Engineering a nanobody against an ATP-binding protein from Tomitella

The target, an ATP-binding protein from Tomitella or one domain of it, has the sequence: MYLATEPEVLDHRGPVSLTLDAASSQAPVARSVAETLAILYGFGLDEVADVKLAVDEACAQLERSVADIPSITMEMEVRRFVMSVSVSAELPDGTEVRETGFGWHVLHTLTDNAQVRVDESEPHNTARRWSITFTKSSGVTE

The starting binder is a nanobody of 113 residues: QVQLQESGGGLVQAGGSLRLSCAASGNIFDIQVMGWYRQAPGKEREFVAAIIGRSKTDYADSVKGRFTISRDNAKNTVYLQMNSLKPEDTAVYYCASGPGEYWGQGTQVTVSS

This is the structural model for those sequences.
Amino acid sequence: MYLATEPEVLDHRGPVSLTLDAASSQAPVARSVAETLAILYGFGLDEVADVKLAVDEACAQLERSVADIPSITMEMEVRRFVMSVSVSAELPDGTEVRETGFGWHVLHTLTDNAQVRVDESEPHNTARRWSITFTKSSGVTE
Amino acid sequence: QVQLQESGGGLVQAGGSLRLSCAASGNIFDIQVMGWYRQAPGKEREFVAAIIGRSKTDYADSVKGRFTISRDNAKNTVYLQMNSLKPEDTAVYYCASGPGEYWGQGTQVTVSS
């Protein structure tokens, strides 16, 4: 058996980025990756379950906003026992992701902070990148 | 797809109690959250209660302390126990599930003074 002693590093993992074709509903893949990363980041079972559901709901929110969403990107990292998750997609001009409804209520219940954000970056874009971002704190580590 | 069927609505006197049920069928393996909304005539549909996973619950302020949501996983059924009912609780009550936001057809609750 090989044992190694490493210096303690700051609790920082990631970022990890995953992009999925959403045309075939890839939410199960996103939540499975999110589950794996949350476990590897040292989160407890309750927090892992919350993050899985939050990622599922974030994907559903973006998919509900348009008939055909070309892809969804999920980005995850942890710093100092706080996980940050971003789920984003390019949505056509005239599209709006709203912080309302049952799904949004679920996001607020499962996470520490959930927000919708939109990029204001380029004057000639026919689409904008919309993001649902949230954080989740570890309940088991001090 | 998920199908949701509410039951247990009816007429009740103010101060009384009623228990609503919502049974889920179809692709129930994807259901991770269930909850209740209500809609009175001429008003927007409003949140009442949700149960998330096995035990996390959330309630609208107007029903805290009077309503209790619970779940029977063996029956894929969620319940809303409504106590100390008031005339302003009169509404059609809708079951909801997620992710994906599925809705039942609604059950009428009428609270008379």

The site is largely helical, with a hydrophobic patch formed by target L53, F102, V106 and L110. Around it lie the target's acidic D50 and D56, polar H105 and T109, and basic R64. Residues are numbered sequentially along each chain, not by an antibody scheme. All structures and outcomes here are computed predictions, not experimental results. Each candidate is made from the best design so far, the incumbent.

The first candidate is D30N+A96S+G100A. In CDR3, binder A96 rests on target F102 and binder G100 grazes target E57, A60 and R64; D30 in CDR1 brushes target R31. Were the binder to take on these replacements, the predicted result would be a large loss of binding. No reliable complex emerges, so the cause is unclear.

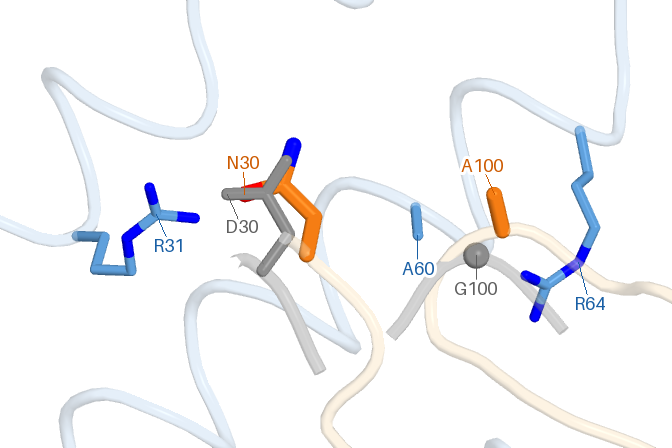
G100A and D30N near target R31, A60 and R64, with old side chains gray, new ones orange and target residues blue. In every panel, a dashed line is a polar contact in that particular model; the text counts only contacts that most of the models share.

I52A+D58Y alters CDR2, where I52 lies against target T109 and L110, and D58 hydrogen-bonds to target H105. Benchmarked against the incumbent, it ranks far lower for predicted binding. Its placement is uncertain; lost packing, a lost hydrogen bond or tyrosine's bulk could each contribute.

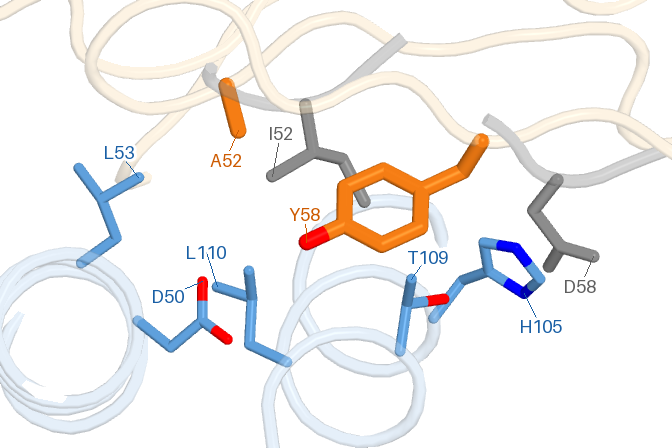
D58Y and I52A with target H105, T109 and L110.

I52D puts an acid in place of that same isoleucine beside target T109 and L110. The variant brings no appreciable predicted gain or loss, and the incumbent stays. Binder D52 keeps only the T109 contact, but new links may compensate, including a salt bridge from binder R54 to target D50.

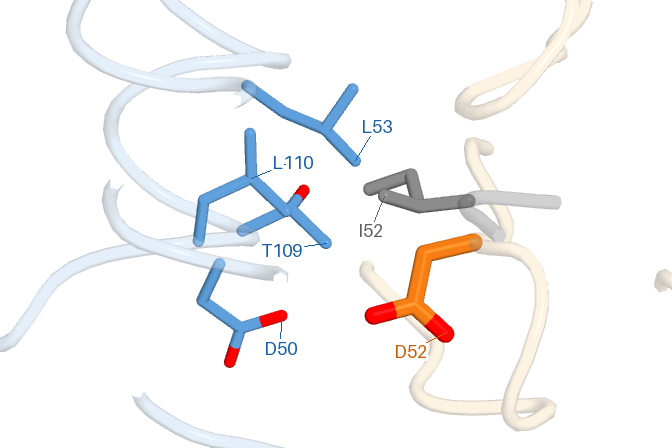
I52D with target D50, L53, T109 and L110.

V33A+G35A+I52L combines that position with two in CDR1, where V33 contacts target F102 and V106, and G35 skims F102. Taken as a set, it appears neutral for predicted binding and is not kept. All three new side chains meet target F102, perhaps offsetting the contact with target V106 that binder A33 gives up.

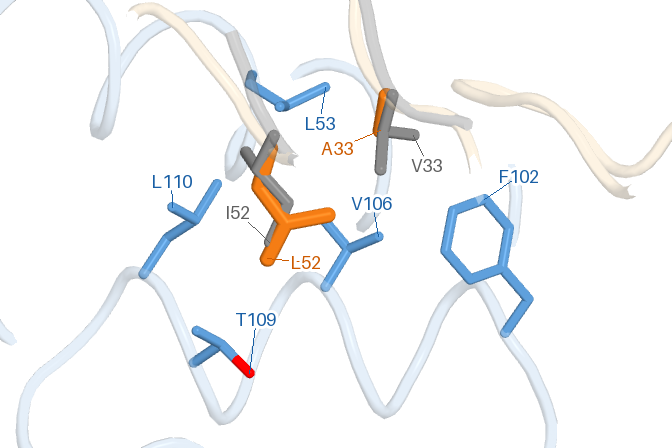
I52L and V33A with target F102, V106, T109 and L110.

D58R+G100R+E101I replaces the binder's partner for target H105, its lightly touching G100, and CDR3's E101, which forms a salt bridge with target R64. Under these replacements, the interface is predicted to become far weaker. No dependable pose is found. Removing two acids and adding two arginines plausibly suits the surroundings of R64 poorly.

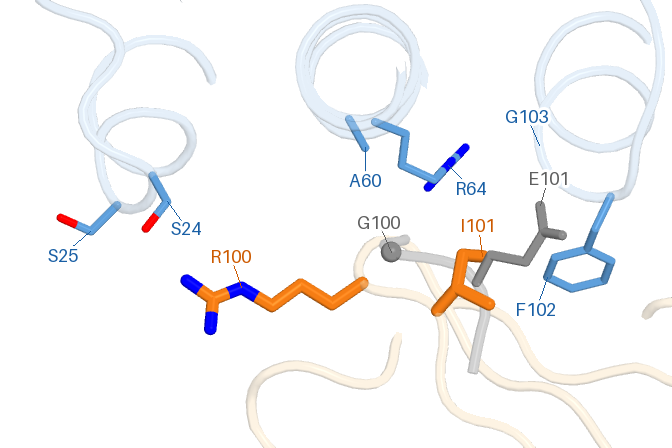
E101I and G100R with target A60, R64 and F102.

D30V+G35Y changes two CDR1 residues that only brush target R31 and F102, respectively. Per the model, it probably impairs recognition severely. The binder cannot be placed with confidence, possibly because tyrosine needs more room than position 35 offers.

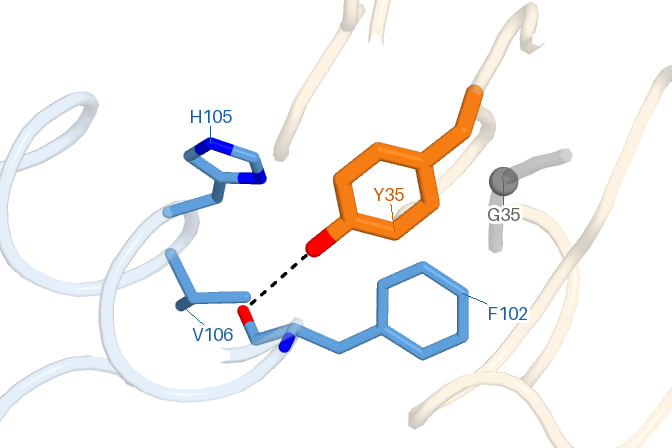
G35Y with target F102, H105 and V106.

G35L+E101K enlarges the glycine beside target F102 and reverses the charge paired with target R64. Were the binder to adopt both, a large loss of binding would be expected. There is no trustworthy structure to inspect, though crowding and charge repulsion are both plausible.

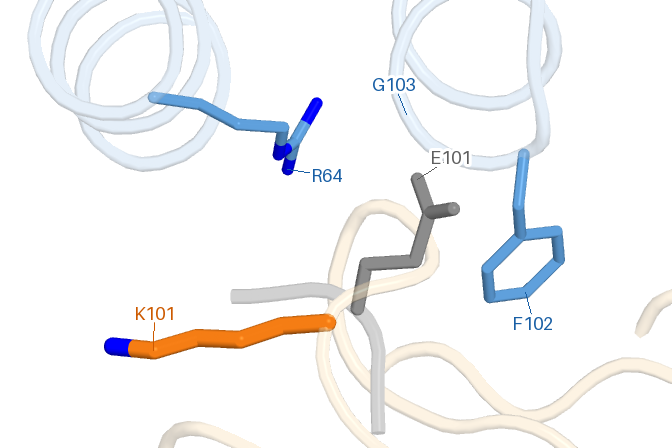
E101K laid onto the earlier design's pose, with target R64, F102 and G103.

D58E+P99V+E101D changes the binder's partners for target H105, D56 and R64, respectively. Set against the incumbent, it ranks lower for predicted binding. Binder E58 trades the hydrogen bond for contact with target T109, while in CDR3 V99 leaves target D56 and D101 scarcely reaches target R64. The loss may be shared among them.

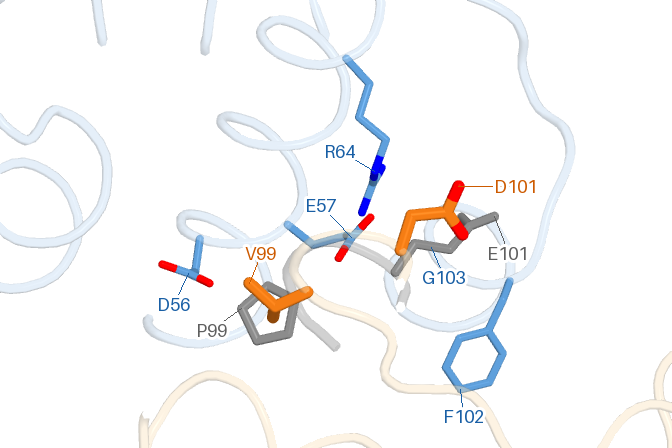
P99V and E101D with target D56, E57 and R64.

G100W puts a large ring where binder glycine grazes target E57, A60 and R64. This variant is dropped, as it is predicted to bind worse. The tryptophan lies on target A60 and E63, and the backbone of binder P99 gains a hydrogen bond to target R64. These contacts do not explain the decline; the loop may need glycine's conformational freedom.

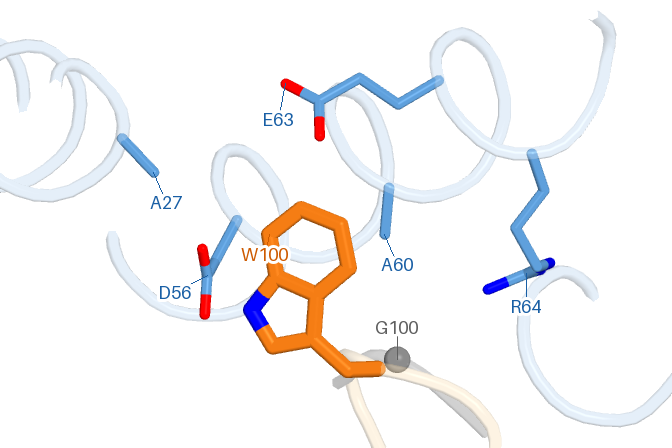
G100W with target A60, E63 and R64.

S97F enlarges a CDR3 residue in faint contact with target F102. Taken on its own, it appears binding-neutral in the model and is set aside. The ring still hardly reaches F102. Binder D30 gains a salt bridge to target R31 while binder Y37 loses its hydrogen bond to the F102 backbone, changes that may cancel.

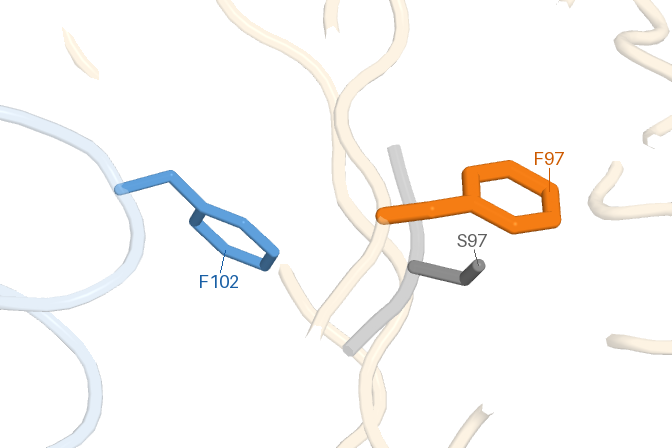
S97F with target F102.

E101D shortens the binder acid that lies against target R64 and pairs with its charge. Under E101D, the modelled interface becomes stronger, and this candidate becomes the incumbent. The aspartate loses the salt bridge but stays against R64 and hydrogen-bonds to the backbone of target G103, which seemingly outweighs the nearby like charge of target E57. The earlier loss with D58E+P99V+E101D therefore did not reflect this replacement alone.

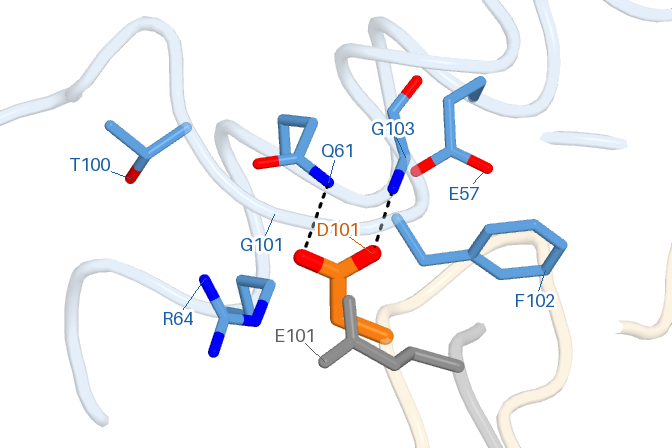
E101D with target E57, R64 and G103.

G35F+D101M replaces the glycine near target F102 and the new aspartate bonded to target G103. According to the model, it probably impairs recognition greatly. No convincing complex forms. Methionine cannot reproduce the aspartate's hydrogen bond, and phenylalanine may overcrowd position 35.

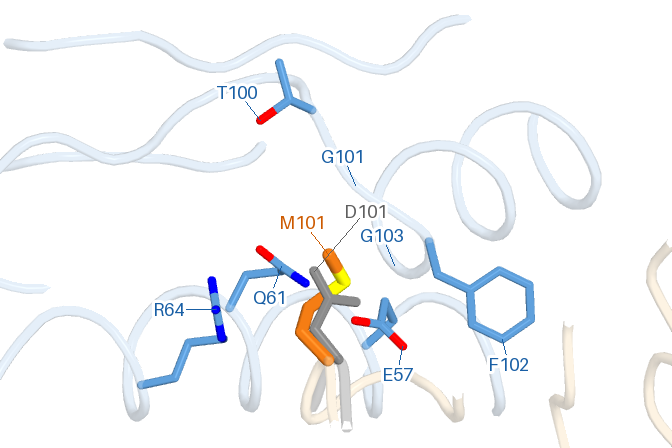
D101M laid onto the earlier design's pose, with target E57, R64 and G103.

M34L+P99L alters binder M34, which skims target F102, and binder P99, now resting on target D56 and E57. Were the binder to accept this pair, predicted binding would fall steeply. Both leucines keep those contacts, while binder Q32 leaves target L53 and binder F29 settles on target R31, L53 and D56. The contacts do not account for so large a fall.

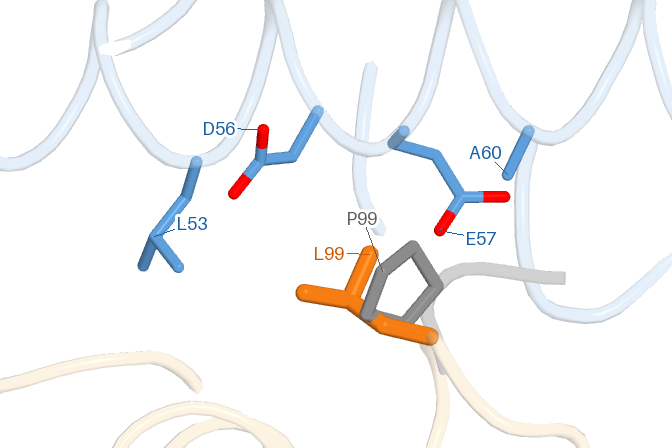
P99L with target L53, D56, E57 and A60.

P99N changes only the proline against target D56 and E57. Compared with the incumbent, it ranks far lower for computed binding, and no reliable pose remains. Since candidates with valine and leucine here also lost ground, proline's rigid ring probably helps shape CDR3.

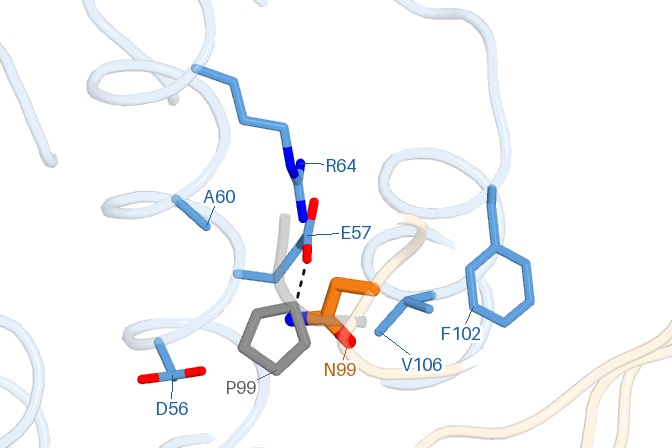
P99N with target D56, E57, A60 and R64.

V33F+D58E enlarges the valine on target F102 and V106 and lengthens the acid bonded to target H105. This variant is a keeper, predicted to bind better, and both replacements join E101D in the incumbent. Binder F33 also reaches target G103, E58 hydrogen-bonds to target H105 and T109, and binder I52 shifts from target L110 to V106. Fuller packing and longer reach may both help, but their effects are not separated.

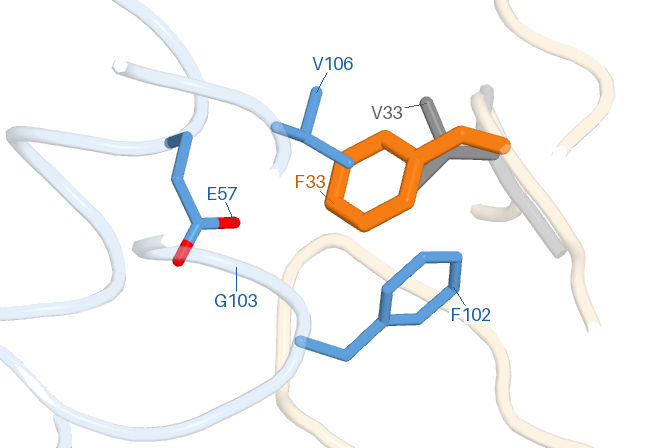
V33F with target F102, G103 and V106.

M34F+I52Y+G53R changes binder I52, now on target V106 and T109, along with M34 and CDR2's G53, which graze target F102 and L53, respectively. Taken together, they appear to favor binding in the model and are carried forward. Binder Y52 spans target L53, V106, T109 and L110. Binder R53 forms salt bridges with target D46 and D50, hydrogen-bonds to the D46 backbone and rests on target A49. Binder F34 remains marginal, while the G100 backbone gains a hydrogen bond to target E57. Broader packing and complementary charge are likely reasons, although no replacement is isolated.

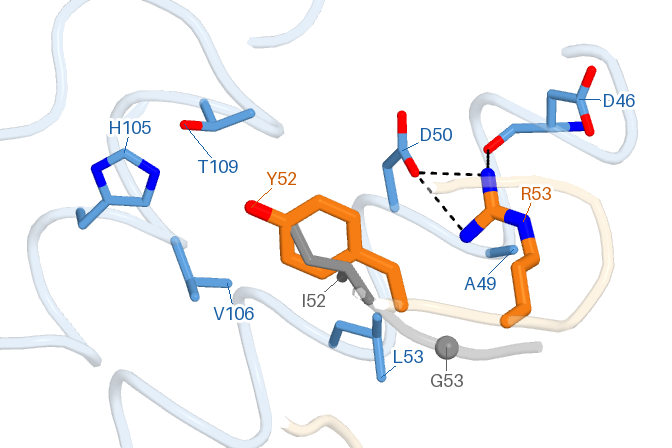
I52Y and G53R with target D46, A49, D50, L53, V106 and T109.

The best design overall carries V33F+M34F+I52Y+G53R+D58E+E101D and is predicted to bind far better than the start, with a confidently modelled interface. Its sequence is: QVQLQESGGGLVQAGGSLRLSCAASGNIFDIQFFGWYRQAPGKEREFVAAIYRRSKTEYADSVKGRFTISRDNAKNTVYLQMNSLKPEDTAVYYCASGPGDYWGQGTQVTVSS

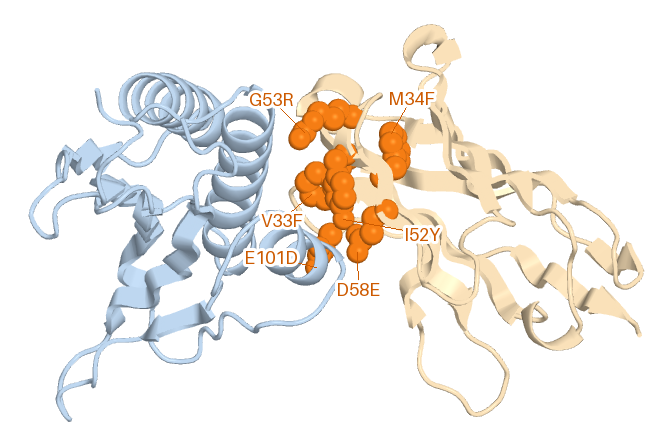
The whole final complex, with the target pale blue, the binder pale orange and side chains that differ from the start as orange spheres.

The predictions favor a binder that covers the target's hydrophobic patch with aromatic side chains at positions 33 and 52. Binder Y37, A50, A96 and W103 help surround target F102, while binder Q32 and F47 rest on target L53 and H105, respectively. Around this core, the preferred design directs R53 and K56 at the target's acidic D46 and D50 region, glutamate at 58 toward target H105, and a short aspartate at 101 toward the backbone of target G103. Of the retained replacements, only E101D shows its benefit alone.

The predictions also favor keeping binder P99 and G100, and glycine or alanine at position 35. Bulk at 35 and removal of the acid at 101 are best avoided, since both consistently accompany large predicted losses of binding, though always alongside other replacements.